Side-chain swaps in a minibinder against a Listeriaceae phage protein

Target, a phage protein from Listeriaceae: MTAIKIETKTSFEEVEIYGKDYKVDFSDAKMEEYEKAQTKLEKWEKEKSSKAKTDFKSDAKIAKDTLEMFFGKEDADLIYNESGKSSIVCTHISMQLFKVFKDKLEDFNDKKLEEYLGVEEYTEQKIDSE

Starting minibinder: MSRRERARRILRELLLEFLRQRKKEILENSSADEIVNSFVSDVRERYAESSSSDSEDGEIFRVLEPFLSGREARFYLRLLIWDYLRDEL

The two are predicted to dock like this:
């Protein structure tokens, strides 16, 4: 029996943070973790805006926990240290990671829309430079 | 512009219009899921009449409706809402 060849693509994007490469994993399990991380960060932002009485130690924990959801504890600690142990800098890094994630979701959404539209214009190939 | 690109642009603009019609403090007191649910209901109500028509609006809505119930689409909408509430949209 000859195997049917299935198109394969990677389930990650590479990002560079402080000169080191990391993978942002888009597996289903990681997608669920990212939703939880975003929810925690959103809640923390709302509490901070309403004059929540957080200290820098609490802010550092949120920032590191968010990075940990993306990369695991060891790499999150490394990034935190490279940032100069700054919760503000690490939060900004995390927001950029969510932007990478949002862009990937847009690509996925484009694929679903192509299926629903049934239009050949998405499958029409016009490779001008190649 | 492809219909895919048009539908995506329309979805984003529809969400922004929906959010602008509401007071920001009310949105901030709602969960992201509640806001998404309200937005999806608003889209369905606005285009219900068009859903069976041959018009461009009807065609776009038929593409958007099943898309709006997907987990990935809902997470995408939550991320857009989050950016809007942070003034970064």
């Amino acid at each position: 029996m000859t195997a049917i060849k299935i198109e394969t693509k990677t389930s990650f994007e590479e990002v560079e943070i402080y000169g080191k490469d990391y993978k942002v994993d888009f597996s289903d399990a990681k997608m669920e973790e990212y939703e939880k991380a975003q929810t925690k960060l959103e809640k923390w932002e709302k509490e901070k805006s309403s004059k929540a009485k957080t200290d820098f130690k609490s802010d550092a924990k949120i920032a590191k926990d968010t990075l940990e959801m993306f990369f695991g504890k060891e790499d999150a600690d490394l990034i935190y240290n490279e940032s100069g142990k700054s919760s503000i800098v690490c939060t900004h890094i995390s927001m950029q990671l969510f932007k990478v994630f949002k862009d990937k979701l847009e690509d996925f959404n484009d694929k679903k829309l192509e299926e629903y539209l049934g239009v050949e214009e998405y499958t029409e190939q016009k490779i001008d430079s190649e | 512009m492809s219909r895919r690109e048009r539908a995506r642009r329309i979805l984003r603009e529809l969400l922004l219009e929906f959010l602008r019609q509401r007071k920001k403090e009310i949105l901030e007191n709602s969960s992201a899921d509640e806001i998404v649910n309200s937005f999806v209901s608003d889209v369905r109500e606005r285009y219900a009449e068009s859903s069976s028509s041959d018009s461009e609006d009807g065609e776009i809505f038929r593409v958007l409706e099943p898309f709006l119930s997907g987990r990935e689409a809902r997470f995408y909408l939550r991320l857009l809402i989050w950016d809007y509430l942070r003034d970064e949209l």

All structures and binding effects here were computed, and only experiments could confirm them.

1. The variant with F75G and Y76D came out behind the starting design in the prediction. On binder helix 5, Phe75 had rested against target Tyr34, Glu35, Phe101 and Leu105, while Tyr76 lay along Lys102, Leu105 and Glu106, hydrogen bonding to the last. The variant could not be placed reliably, probably because glycine and aspartate stripped away so much nonpolar surface.

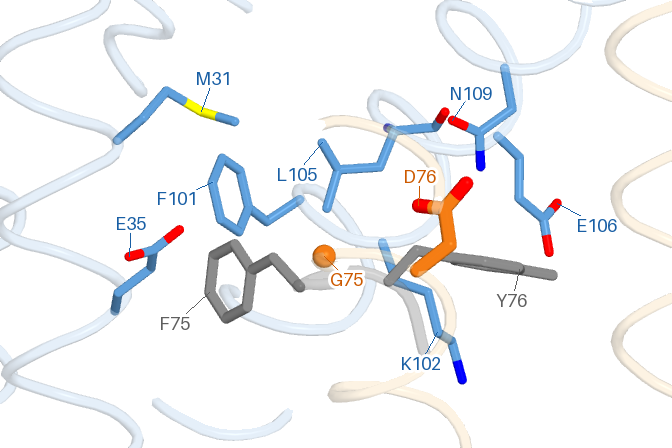
F75G and Y76D laid onto the earlier pose, with old side chains gray, new ones orange and target residues, including Phe101, Leu105 and Glu106, blue. In every panel, a dashed line is a polar contact in that particular model; the text goes by what most predictions agree on, which may be fewer bonds.

2. F75M with Y76F was predicted to be strongly beneficial. Met75 reached target Met31, kept Tyr34, Glu35 and Phe101, and made a backbone hydrogen bond to Gln38. Phe76 retained the tyrosine's packing without its hydrogen bond. A flexible chain beside a plain ring may fit this partly hydrophobic surface better, although neither swap was tested alone. This variant became the reference, the design against which later swaps were made and judged.

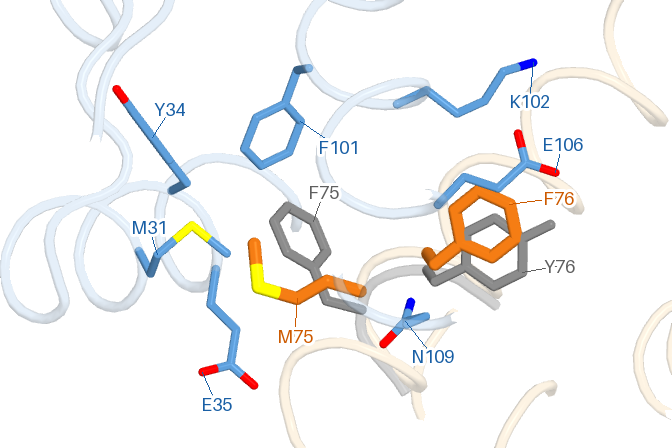
F75M and Y76F near target Met31, Tyr34, Phe101 and Glu106.

3. Combining M1N, F67W and R71K left the design far behind in the prediction, with no dependable binding geometry. Binder Met1 had made no steady contact, but Phe67 on helix 4 had touched target Asn109, Lys112, Leu113 and Tyr116, and Arg71 had paired with Glu35. Tryptophan may have been too bulky, or lysine a poor substitute for arginine's broad charged tip.

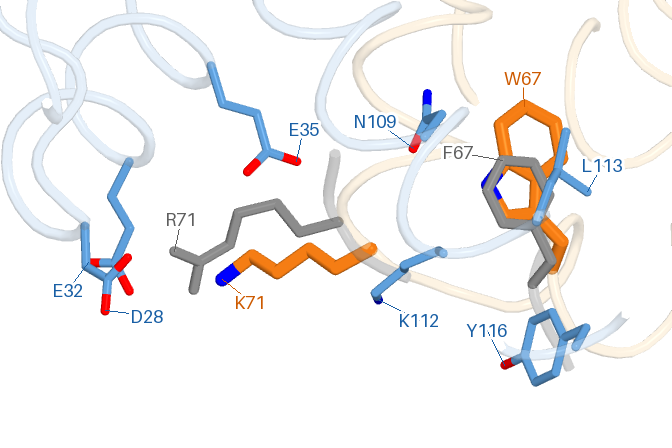
F67W and R71K with target Glu35, Lys112, Leu113 and Tyr116.

4. V63W and M75H together were predicted to be strongly deleterious, and the binder's placement became uncertain. Val63 on helix 4 had fitted against target Tyr116 and Leu117, where a large indole might crowd the interface. Histidine also put a rigid, polar ring where binder Met75 had met target Met31 and Phe101.

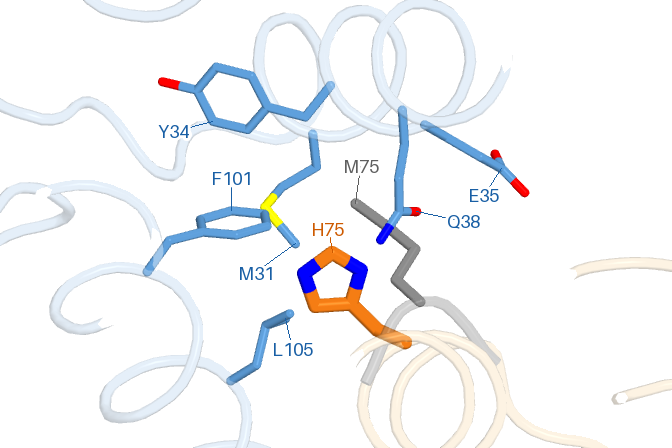
M75H laid onto the earlier pose, beside target Met31, Tyr34 and Phe101.

5. The swaps R8K, R78K and D83E came out far behind in the prediction. Binder Arg8 on helix 1 had formed a salt bridge with target Asp110, Arg78 with Glu42, and Asp83 with Lys102. Every charge was conserved, yet no trustworthy complex emerged, suggesting that reach and shape mattered for at least one of these side chains.

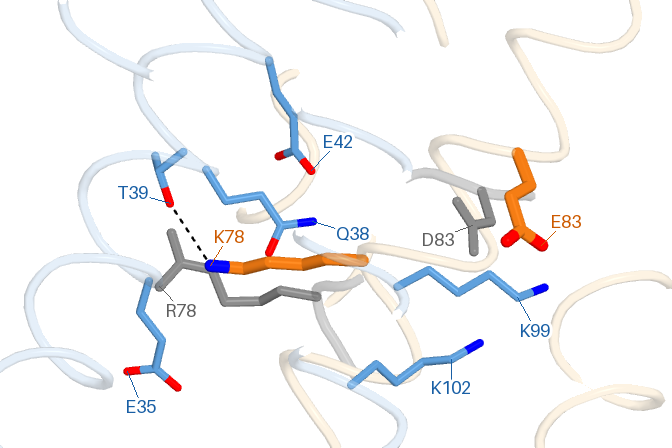
R78K and D83E near target Thr39, Glu42 and Lys102.

6. The variant carrying R3K, E28R and G70T came out ahead in the prediction. On binder helix 1, Arg3 had touched target Leu117 and hydrogen bonded to its backbone, whereas Lys3 formed a salt bridge with Glu120. Binder Arg28 and Thr70, at positions previously without steady contacts, only grazed target Lys46 and Tyr116. The new charge pair was a plausible but unproven cause, and all three swaps entered the reference.

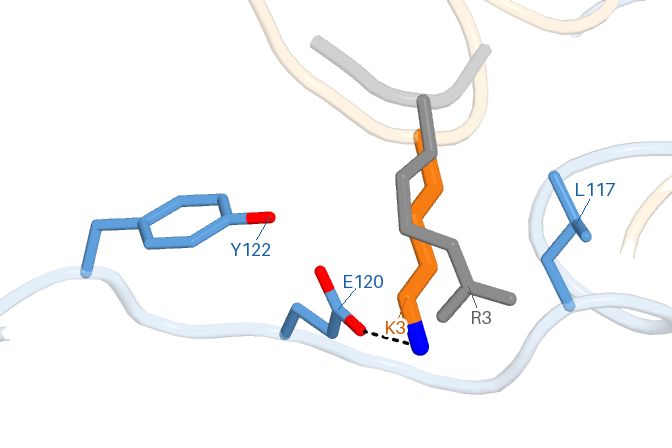
R3K with target Leu117, Glu120 and Tyr122.

7. L16V with P66L was predicted to be strongly deleterious. Binder position 16 had no steady target contact in either form, and Leu66 on helix 4 leaned on target Tyr116 as proline had. The contacts did not explain the loss, though valine, which favors helices less than leucine does, might have unsettled helix 1.

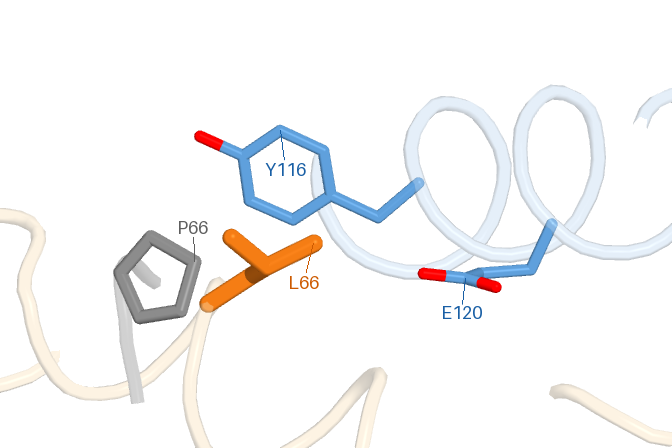
P66L beside target Tyr116 and Glu120.

8. Q21S and E88N also fell far behind in the prediction. These positions, on binder helices 1 and 5, made no lasting contact with the target before or after, so the interface offered no explanation. Serine and asparagine are relatively weak helix formers, which may have mattered.

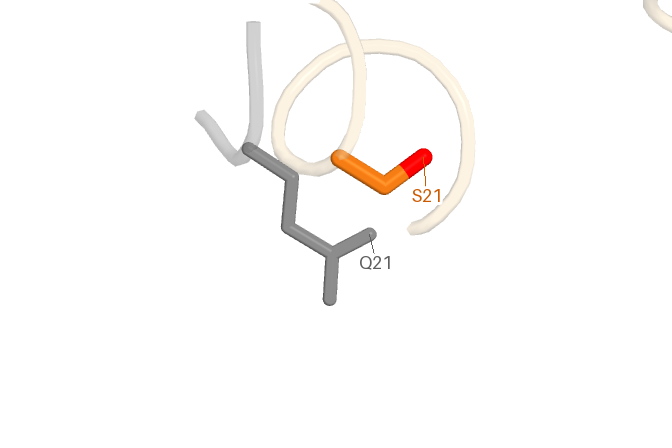
Q21S, with no target residue close enough to be drawn.

9. A32S paired with P66L was predicted to be beneficial. On binder helix 3, Ala32 had only brushed target Glu42; Ser32 hydrogen bonded to both Gln38 and Glu42, its small hydroxyl apparently suiting this polar spot. Binder Leu66 again lay against target Tyr116. Since P66L also appeared in variant 7, the drop there probably involved L16V. Both A32S and P66L were carried into the reference.

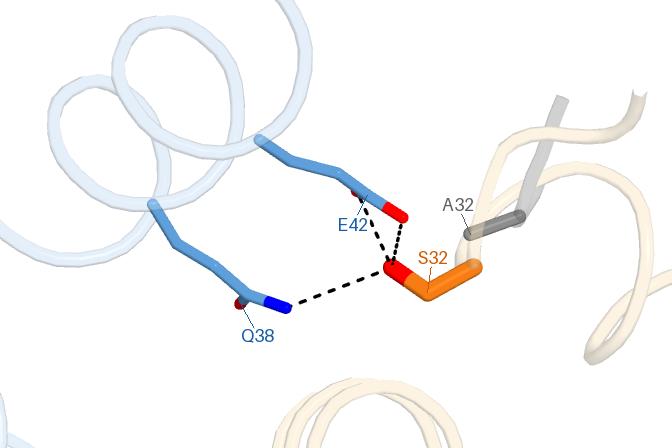
A32S with target Gln38 and Glu42.

10. A7F with E72R was predicted to be about neutral. Binder Ala7 had scarcely reached target Leu117, while Phe7 settled against Leu113. On helix 5, binder Glu72 had made a salt bridge with target Lys112 and a backbone hydrogen bond to Asn109; Arg72 instead lay along Met31, Leu105 and Phe108. Binder Phe67 lost target Lys112 and Tyr116, so gains and losses may have cancelled. The reference stayed.

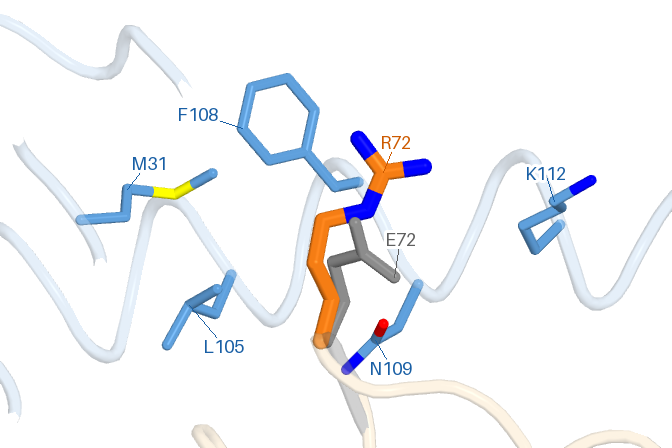
E72R among target Met31, Leu105, Phe108 and Lys112.

11. With A73G as its partner, E72R came out behind in the prediction. Binder Arg72 traded target Lys112 for a salt bridge with Asp28, and binder Phe67 again lost Lys112 and Tyr116. Gly73, like alanine, was only marginally near target Asn109. Given the previous neutral result, glycine loosening helix 5 was a reasonable suspicion.

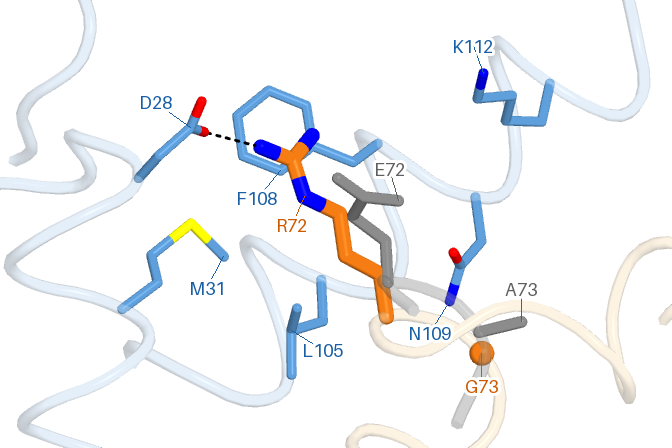
E72R and A73G near target Asp28, Asn109 and Lys112.

12. The combination of A73G and R78K was predicted to be deleterious. Binder Lys78 preserved arginine's salt bridge to target Glu35 and hydrogen bonding to Gln38 and Thr39. However, binder Phe67 slipped from target Lys112 and Tyr116, and binder Asp33 approached the like-charged target Glu35. Glycine again drew suspicion, without being isolated.

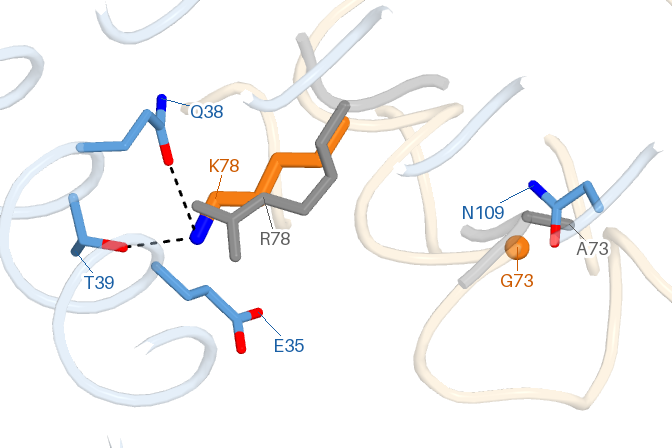
R78K and A73G with target Glu35, Gln38, Thr39 and Asn109.

13. K3E plus L79A came out far behind in the prediction and yielded no credible docked arrangement. Glutamate put a negative charge where binder Lys3 had paired with target Glu120. Alanine shortened binder Leu79, which had nestled among target Gln38, Phe98, Phe101 and Lys102. Repulsion, a hydrophobic cavity or both could have been responsible.

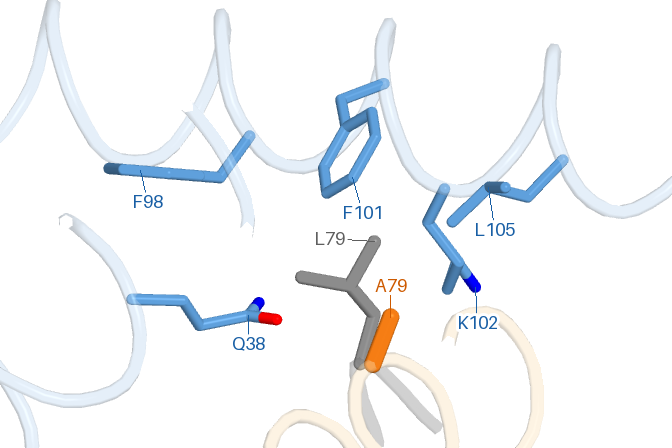
L79A facing target Gln38, Phe98, Phe101 and Lys102.

14. R4L, E72R and D83E together were predicted to be roughly neutral, leaving the reference unchanged. Binder Leu4 gave up arginine's salt bridge to target Glu114 but contacted Asp110 and Leu113. Binder Arg72 again paired with target Asp28, and Glu83 maintained the bridge to Lys102. New bridges from binder Arg62 to target Glu120 and Glu124 may have offset the losses.

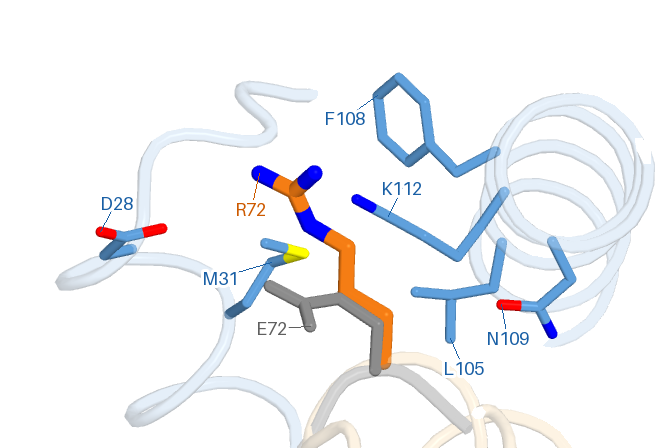
E72R with target Asp28, Leu105, Phe108 and Lys112.

15. The variant with R8K, R71K and A73G was predicted to be strongly deleterious, and its position on the target was unresolved. Binder Arg8 had bridged to target Asp110, and Arg71 to both Glu32 and Glu35. Arginine can engage carboxylates more broadly than lysine, a possible explanation, although the glycine in helix 5 confounded the comparison.

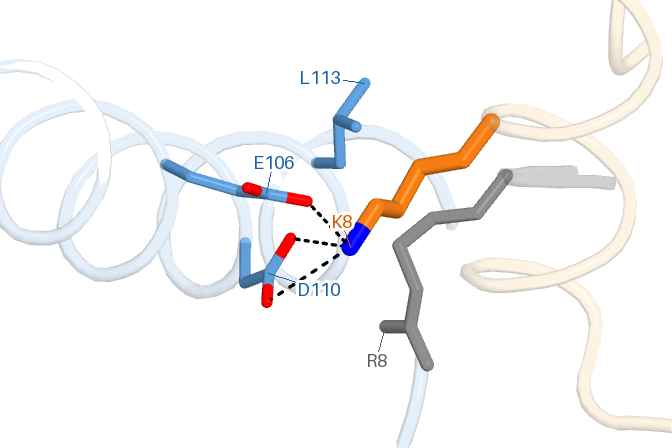
R8K near target Glu106, Asp110 and Leu113.

16. A7E with F76Y finished far behind in the prediction. Binder Glu7 touched target Leu117 but brought its charge close to Glu121. Binder Tyr76 kept phenylalanine's packing and restored the hydrogen bond to target Glu106, while binder Ser32 lost its bond to Gln38. Repulsion was a plausible cause, and the regained bond did not rescue the variant.

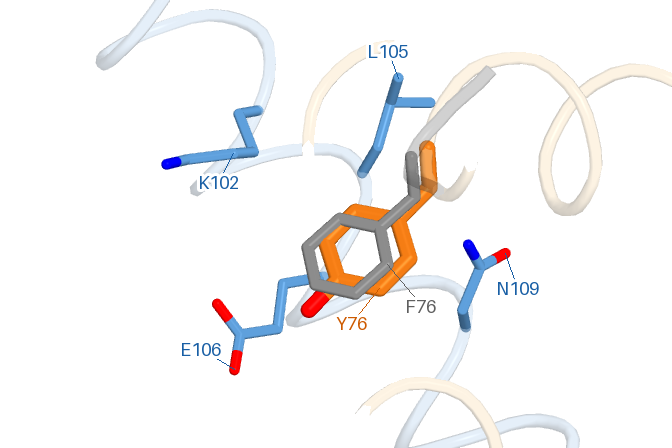
F76Y with target Lys102, Leu105 and Glu106.

17. R71W and L79M were jointly predicted to be deleterious. Binder Trp71 contacted target Met31 and hydrogen bonded to Glu35, but could not replace arginine's salt bridges to Glu32 and Glu35. Binder Met79 kept target Phe98, Phe101 and Lys102 while losing Gln38, and binder Trp82 lost Phe98. Both weaker charge pairing and looser packing could have contributed.

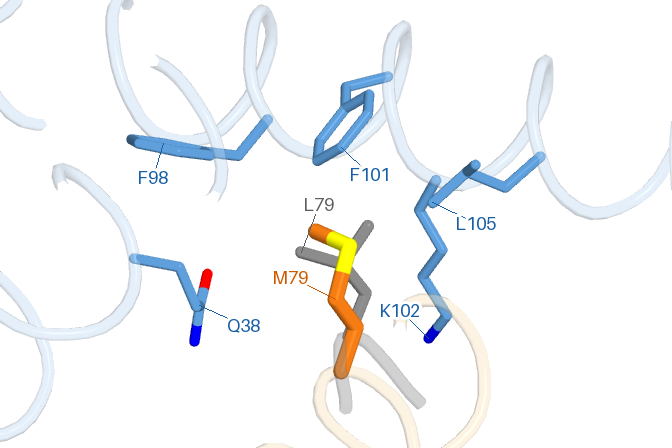
L79M beside target Gln38, Phe98, Phe101 and Lys102.

18. R4A, S32A and F67M put the design far behind in the prediction. Binder Ala4 touched target Leu113 but lacked the Glu114 bridge, and Ala32 lost the hydrogen bonds to Gln38 and Glu42. Binder Met67 retained only target Leu113 from phenylalanine's broad footprint. Because Arg4 had been replaced without net cost in variant 14, the other two swaps seemed likelier causes.

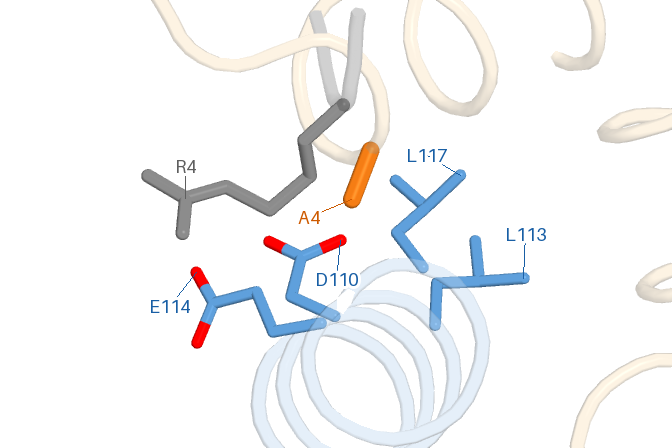
R4A near target Asp110, Leu113 and Glu114.

19. E72D with A73L was predicted to be strongly deleterious. The shorter binder Asp72 kept its links to target Asn109 and Lys112 but no longer reached Leu105, which both glutamate and arginine had touched. Binder Leu73 gained contact with target Asn109. Lost packing and aspartate's low helix propensity may have contributed, though the contacts hardly accounted for so large a drop.

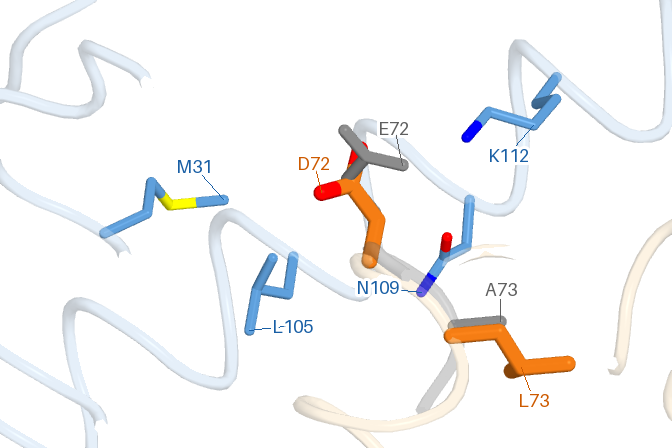
E72D and A73L with target Leu105, Asn109 and Lys112.

Variant 9 was the best design overall, coming out far ahead of the start in the prediction, with a confidently modelled interface. It carried R3K, E28R, A32S, P66L, G70T, F75M and Y76F.

Final minibinder: MSKRERARRILRELLLEFLRQRKKEILRNSSSDEIVNSFVSDVRERYAESSSSDSEDGEIFRVLELFLSTREARMFLRLLIWDYLRDEL

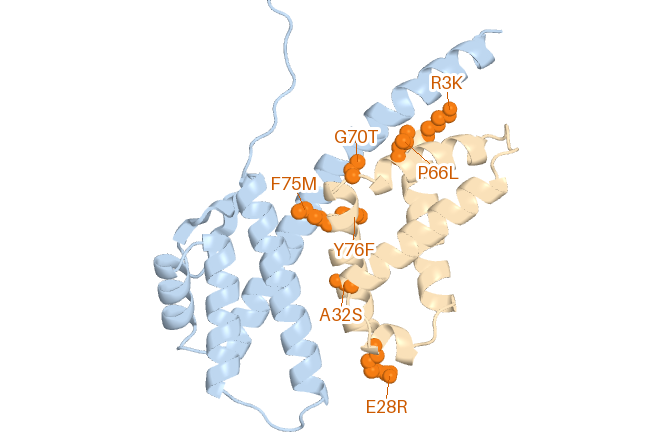
The final complex, with the target pale blue, the binder pale orange and side chains that differ from the start as orange spheres.

Since swaps always came in groups, preferences at single positions remained inferences. The predictions favored a nonpolar core on binder helix 5: flexible Met75 against target Met31 and Leu105, Phe76 along Lys102, Leu105 and Glu106, and Leu79 against Phe98 and Phe101. Binder Trp82, never swapped, extended this surface to target Leu41 and Met95. On binder helix 4, Val63, Leu66 and aromatic Phe67 covered the patch around target Leu113, Tyr116 and Leu117.

Around this core, the predictions favored complementary polar groups: binder Lys3 for target Glu120, Arg8 for Asp110, Arg71 for Glu32 and Glu35, Arg78 for Glu35 and Thr39, an acid at 83 for Lys102, and Ser32 for Gln38 and Glu42. Binder position 72 accepted either charge on a long side chain. The predictions disfavored variants with small or polar replacements in the core, tryptophan at binder positions 63, 67 or 71, lysine for the arginines at 8, 71 or 78, acids facing target Glu120 and Glu121, or weak helix formers, even away from the interface.